Interviewer: The target is a MoaD/ThiS family protein, with this sequence: MGQVTFVDETTMGERETGPRLDVAEERLTVRELIRRRMRREEDRRLALKAFTANGLIVLVGDRQVTDLDEEVDLTADTEVTFLRLIPLAGG

The starting design is a 68-residue minibinder: MRARRRAYLDKLIAFFREESERGELTAESLREEGERVREEFKKNDGASEEDVEFLANIVERMIKAVEQ

The two are predicted to dock like this:
Amino acid sequence: MGQVTFVDETTMGERETGPRLDVAEERLTVRELIRRRMRREEDRRLALKAFTANGLIVLVGDRQVTDLDEEVDLTADTEVTFLRLIPLAGG
Amino acid sequence: MRARRRAYLDKLIAFFREESERGELTAESLREEGERVREEFKKNDGASEEDVEFLANIVERMIKAVEQ
Repeated sequence: MGQVTFVDETTMGERETGPRLDVAEERLTVRELIRRRMRREEDRRLALKAFTANGLIVLVGDRQVTDLDEEVDLTADTEVTFLRLIPLAGG
Repeated sequence: MRARRRAYLDKLIAFFREESERGELTAESLREEGERVREEFKKNDGASEEDVEFLANIVERMIKAVEQ
């Protein structure tokens, strides 16, 4: 069983602690963490695109992850921060 | 995140915001500010190699975001 707390942050100084999520897996890829944070498939696609286009930075604790296929250990009460450099516009 | 690393990340985030608002954010300005912030961290707070790499990677992502 793994546990992750999501934090959302913007360049405007907004920082919001989001949901804590319990998962069956002890490890998830960055791709799956992004997908688990979003409810709607369109939002998942936008976030994955933003990550690959460098508009979304993902931090695991105090380190940056840069590869969607990198696995993150969730067994130690992991905090995952989504730092948005460019707004995900609904336009 | 260690408090010192976070403070220097905040400097980069503030720079990104402020220069973007002025229309002056460029890859070159990010490289210059990134270097300045990393040197300040080394000088004033004893940045580790991991601290320097963390900030360098953030700056690289910021540059790529600007160039897209």

How does it sit on the target?

Designer: All the structures and binding outcomes here are computed, not measured. The binder uses its first and third helices. On helix 1, R5 hydrogen-bonds to the backbone of the target's D62, R6 forms a salt bridge with the target's E9, and I13, F16 and R17 cover the target's T11, M12, L83 and L85. On helix 3, F54, I58 and M62 meet the target's hydrophobic L59, I57 and L85, while R61, K64 and A65 gather around its loop residue N54.

Interviewer: What does E21P do in helix 1 of the binder?

Designer: Predicted binding stays about the same, so the starting design remains the baseline. The glutamate only grazes the target's M12, and proline makes no lasting contact. Proline can disrupt a helix, but no penalty shows here.

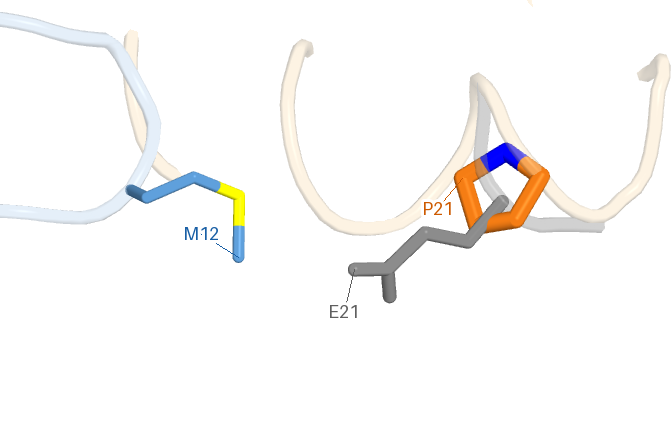
E21P near the target's M12, with the old side chain in gray, the new one in orange and target residues in blue. In every panel, a dashed line is a polar contact in that particular model; only those that persist from model to model count as bonds in the text.

Interviewer: And histidine at that position, E21H?

Designer: The calculation is again indifferent, and the baseline stands. Histidine gives up the faint contact with the target's M12 and finds no stable partner, which suggests that this position contributes little in the starting design.

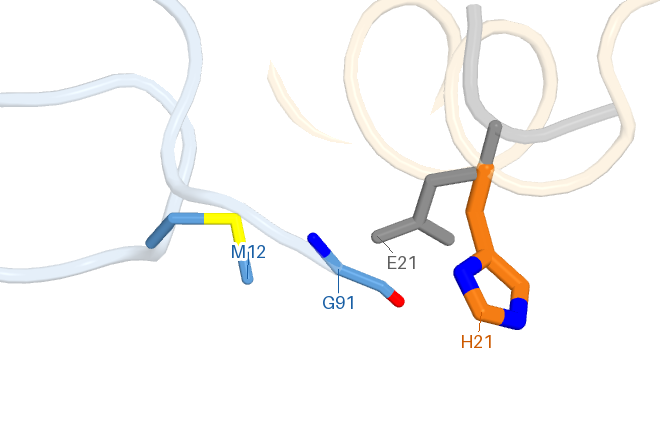
E21H, shown with the target's M12 and G91.

Interviewer: What about R6Q, earlier in the same helix?

Designer: That is expected to hurt, so R6 stays. Glutamine rests against the target's R15 and removes the closeness of two positive charges there, but it loses the salt bridge to the target's E9. Helix 3 also shifts its contacts, gaining the target's Q64 and losing links to its R63 and F51. The salt bridge is probably worth more than the relief from repulsion.

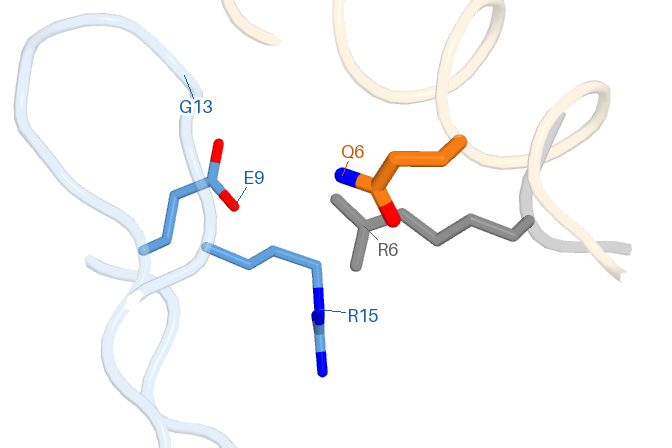
R6Q beside the target's E9, G13 and R15.

Interviewer: How does the neighboring substitution R5F fare?

Designer: The variant is predicted to bind more weakly and is set aside. Phenylalanine lies against the target's D62, but its ring cannot donate the hydrogen bond that arginine makes to that backbone. Farther along the binder's helix, F16 loses the target's L85, and R17 loses the target's T11.

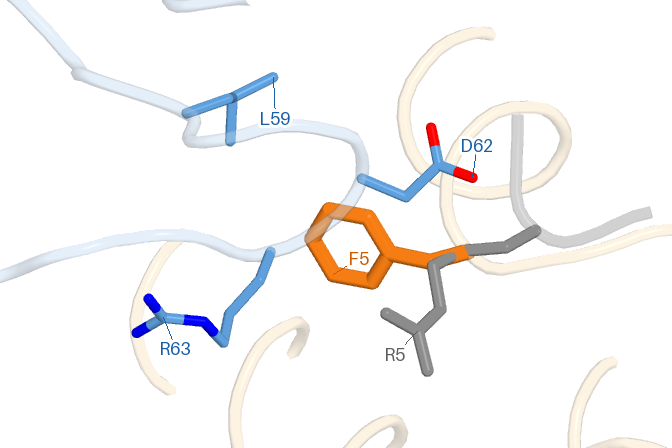
R5F with the target's L59, D62 and R63.

Interviewer: What happens with M1N, at the binder's amino terminus?

Designer: The modelled interaction is essentially unchanged, and M1 stays. Neither methionine nor asparagine holds a steady contact with the target from this terminal loop.

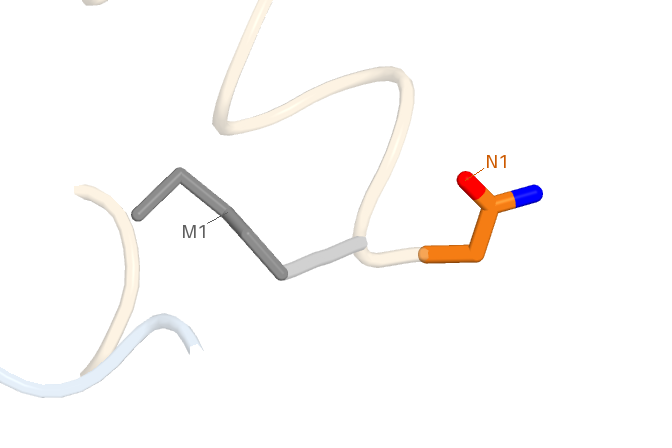
M1N, with the old binder overlaid on the new pose and no target residue near enough to draw.

Interviewer: And I13T, in the middle of helix 1?

Designer: It comes out about even in the calculation, so I13 is retained. Threonine touches the same target residues, T11 and L83, and the binder's I58 picks up the target's Q64. Like isoleucine, threonine branches close to the backbone, which may let it fill the spot despite being smaller and more polar.

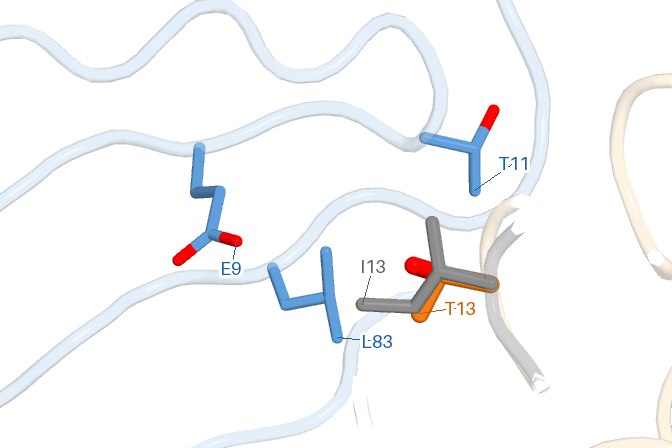
I13T among the target's E9, T11 and L83.

Interviewer: What does R2S do in the binder's opening loop?

Designer: It is favored by the calculation and becomes the new baseline. Arginine only brushes the target's D62, and serine has no persistent contact in this variant, so the contacts don't explain the gain.

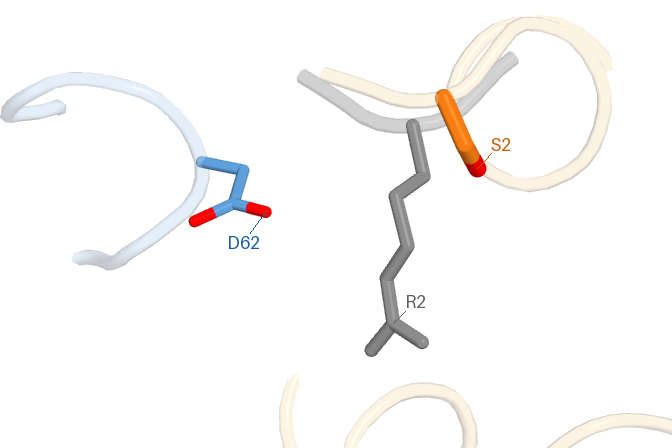
R2S next to the target's D62.

Interviewer: With S2 in place, what about E60R on helix 3?

Designer: Predicted binding holds level, and the substitution is not kept. The charge reverses, but neither side chain engages the target, which is probably why it matters so little.

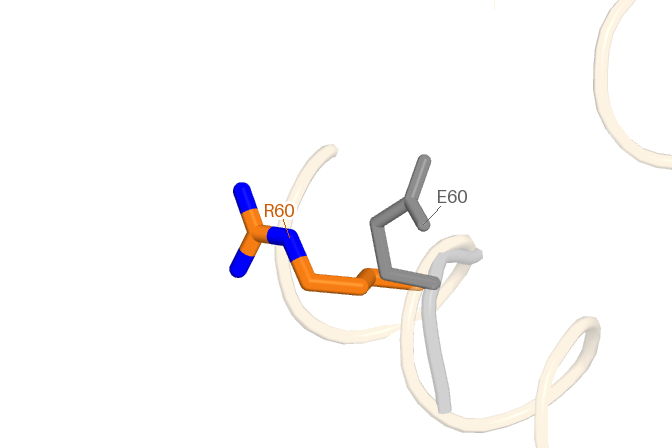
E60R, with no target residue within drawing range.

Interviewer: Back at binder position 5, how does R5Y compare?

Designer: The modelled interaction gets weaker, so R5 remains. Tyrosine still hydrogen-bonds to the backbone of the target's D62 and also leans against that residue, so the bond alone seems insufficient. Both tyrosine and phenylalanine remove a positive charge near an acidic target residue, and that may be the shared cost.

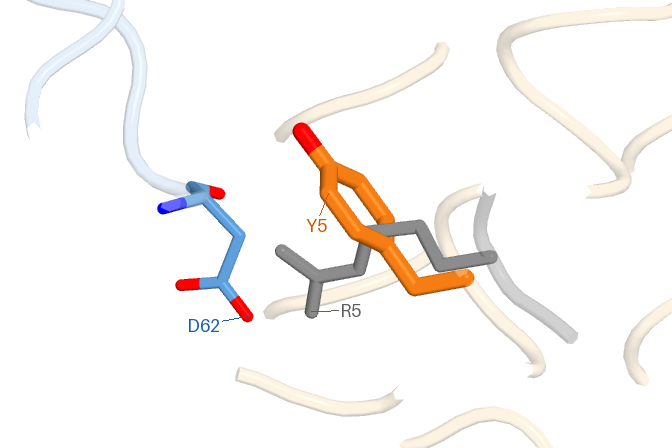
R5Y alongside the target's D62.

Interviewer: What about A65F, near the end of helix 3?

Designer: This variant is predicted to bind far more tightly, and the baseline becomes R2S/A65F. Alanine reaches only the target's N54, whereas phenylalanine spans its N54, G55, L85 and P87. The broad, nonpolar ring plausibly fills a space between two target loops.

Helix 1 changes too. The binder's S20 gains a hydrogen bond to the backbone of the target's L88, R5 settles against the target's D62, and F16 reaches the target's T11 as R17 lets go of it. Some of the benefit may come from that wider adjustment.

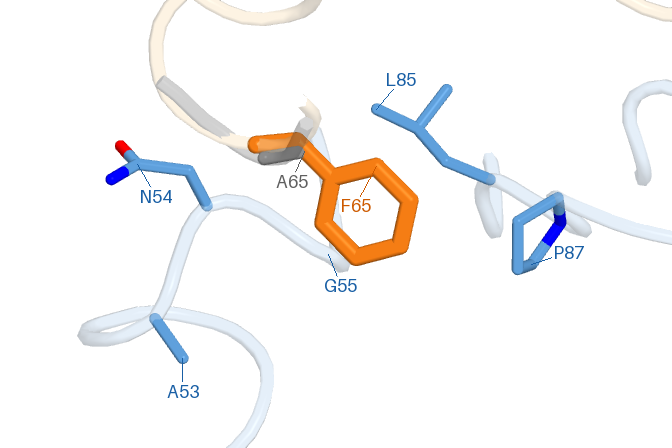
A65F with the target's A53, N54, G55, L85 and P87.

Interviewer: What does N57G do on that same helix?

Designer: It is expected to help and is carried forward, giving R2S/N57G/A65F. The hydrogen bond to the target's Q64 comes from the binder's backbone, so it survives the loss of the side chain. The binder's neighboring I58 now also touches Q64. Glycine usually costs helix stability, but here it may allow a closer approach.

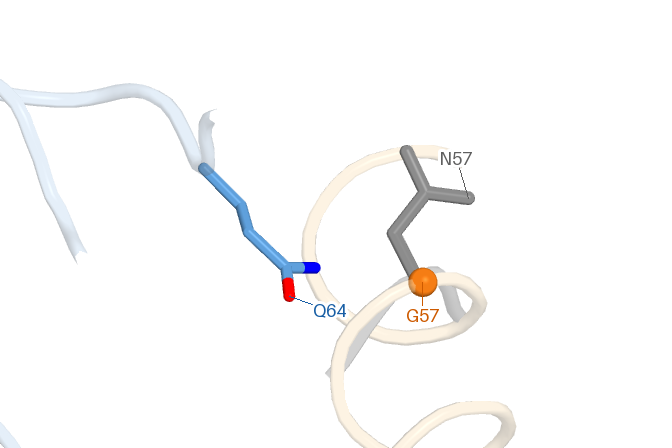
N57G beside the target's Q64.

Interviewer: How does this baseline respond to R6A?

Designer: The modelled interaction gets much weaker, and R6 is kept. Alanine cannot pair with the target's E9 and only skims its R15. The binder's M1 and S2 lose contacts they have by now made with the target's D62, and I13 loses the target's T11. New contacts appear, including a salt bridge from the binder's D10 to the target's R15, but they don't compensate. Together with R6Q, this points to the charge pair with E9 as an anchor.

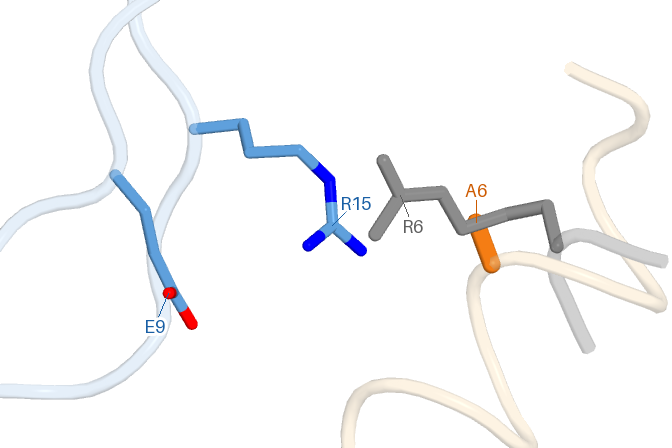
R6A, shown with the target's E9 and R15.

Interviewer: And alanine one position earlier, R5A?

Designer: That is disfavored by the calculation and dropped. Arginine both lies against the target's D62 and bonds to its backbone, while alanine does neither. The backbone hydrogen bond from the binder's S2 to D62 goes as well. With small and aromatic replacements both falling short, this position appears to suit arginine's combination of reach, charge and hydrogen bonding.

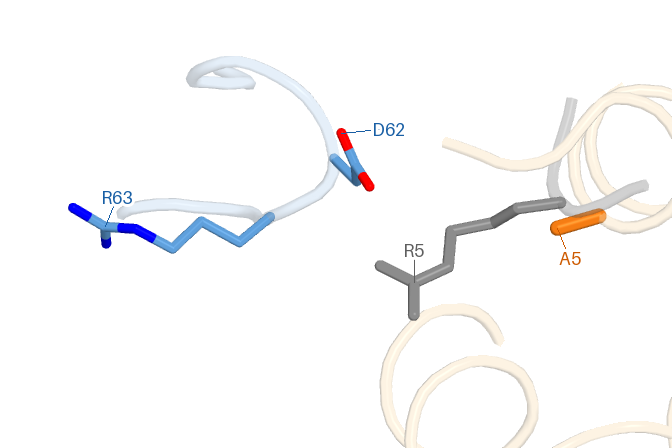
R5A near the target's D62 and R63.

Interviewer: What is the effect of F16V in helix 1?

Designer: It is expected to hurt, so F16 stays. Phenylalanine bridges the target's T11 and L85, but valine keeps only T11, presumably because it is too short for both. The binder's D10 gains a salt bridge with the target's R15, while M1, F54 and I58 lose contacts with the target's D62, R63 and I57, respectively.

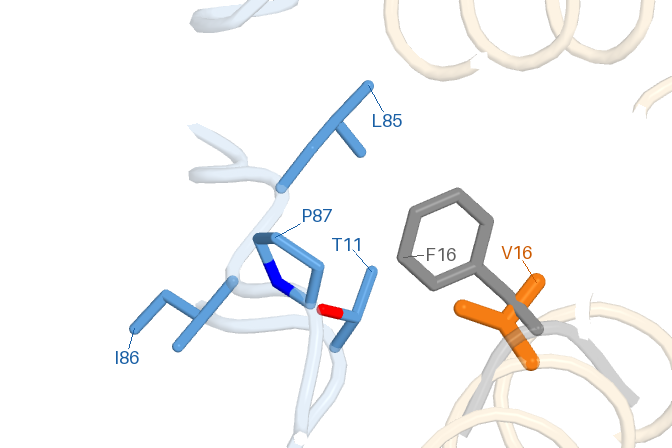
F16V with the target's T11, L85, I86 and P87.

Interviewer: One helical turn along, what about S20L?

Designer: The variant is predicted to bind far more weakly and is not adopted. Serine sits against the target's L88 and hydrogen-bonds to its backbone. Leucine has no hydroxyl for that bond and makes only glancing contact with the target's I86. The binder's F65 also picks up I86, but F16 loses the target's T11, and M1 and S2 lose their backbone bonds to the target's D62. The added bulk may disturb how the whole helix sits.

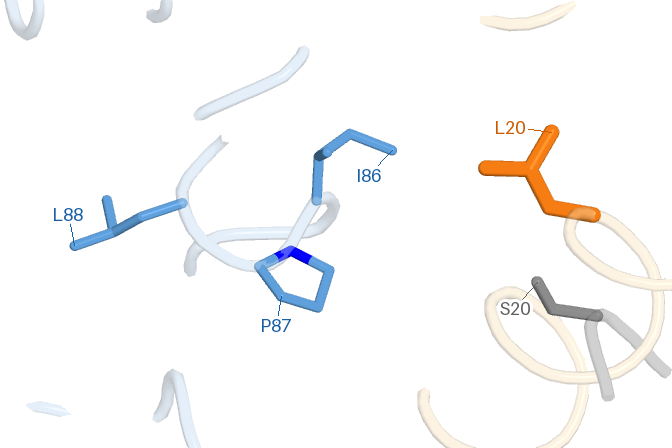
S20L beside the target's I86, P87 and L88.

Interviewer: What does E53R do on helix 3?

Designer: It makes no appreciable difference to predicted binding, so the baseline is unchanged. As at binder position 60, neither glutamate nor arginine has a steady partner on the target.

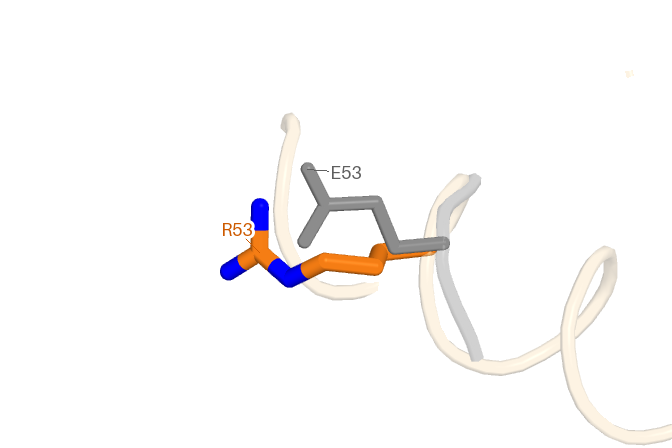
E53R, with no target residue close enough to show.

Interviewer: What happens with F65A, which restores the binder's original alanine?

Designer: The modelled interaction gets weaker, and F65 is retained. Alanine keeps the target's N54 but loses its G55, L85 and P87. The binder's S20 also releases the target's L88, and F16 leaves the target's T11 as R17 regains its bond there. This largely reverses the changes seen with A65F, supporting the idea that the ring helps position helix 1 against the target.

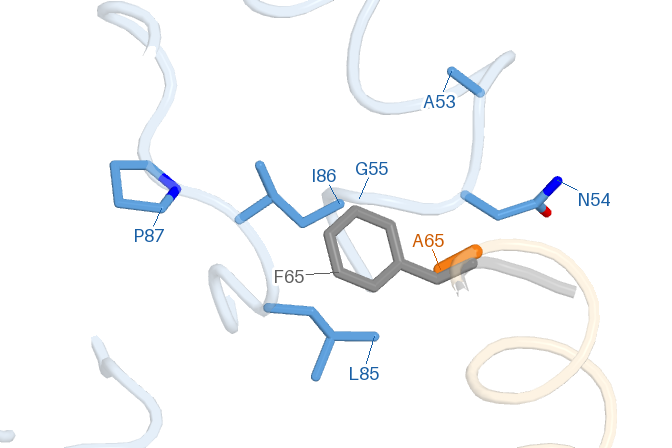
F65A among the target's A53, N54, G55, L85, I86 and P87.

Interviewer: And tyrosine at binder position 20, S20Y?

Designer: The calculation disfavors it, so S20 stays. Tyrosine rests on the target's I86 instead of bonding to its L88. The binder's F16 and R17 gain contacts, but E21 loses the target's L88 and F65 loses its P87. Tyrosine has a hydroxyl, though much farther from the backbone. Taken with leucine, it suggests that the site needs a hydrogen-bonding group on a short side chain.

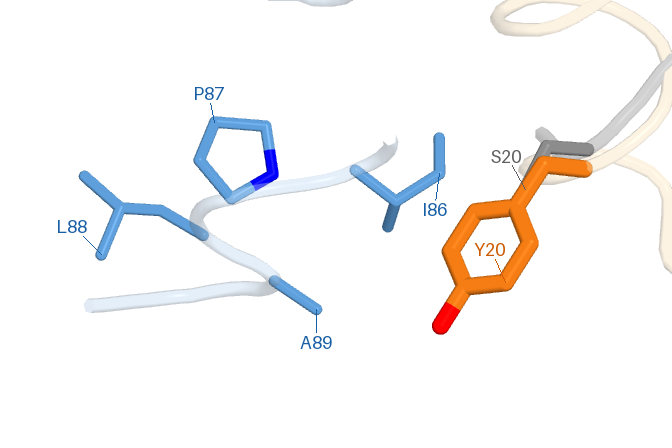
S20Y with the target's I86, P87, L88 and A89.

Interviewer: Which design comes out best overall?

Designer: R2S/N57G/A65F, which has a confidently modelled interface and is predicted to bind far more tightly than the start. Its sequence is: MSARRRAYLDKLIAFFREESERGELTAESLREEGERVREEFKKNDGASEEDVEFLAGIVERMIKFVEQ

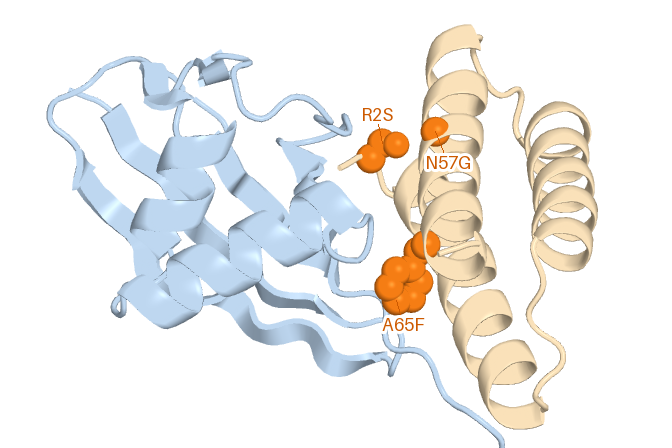
The whole final complex, with the target in pale blue, the binder in pale orange and the side chains that differ from the start as orange spheres.

Interviewer: So what does this target want from a binder?

Designer: The predictions favor two helices with a hydrophobic middle and specific polar contacts around it. On helix 3, they favor a large aromatic residue at 65, spanning the target's loops around N54 and P87, and glycine over asparagine at 57, beside the target's Q64. The binder's F54, I58 and M62 supply hydrophobic packing, and R61 hydrogen-bonds to the target's F51, N54, L56 and Q64, although no variant tests those binder positions.

On helix 1, the calculation prefers arginine at 5 for the target's D62, arginine at 6 for its E9, phenylalanine at 16 across its T11 and L85, and a small serine at 20 for the backbone of its L88. Position 13 accepts isoleucine or threonine, and in the opening loop serine is preferred to arginine at 2, for unclear reasons.

The changes to avoid, by these predictions, are replacing the arginine at 5 or 6, shrinking the aromatic residue at 16 or 65, and adding bulk at 20. Reversing the charge at binder position 53 or 60, away from the contacts, is expected to do little.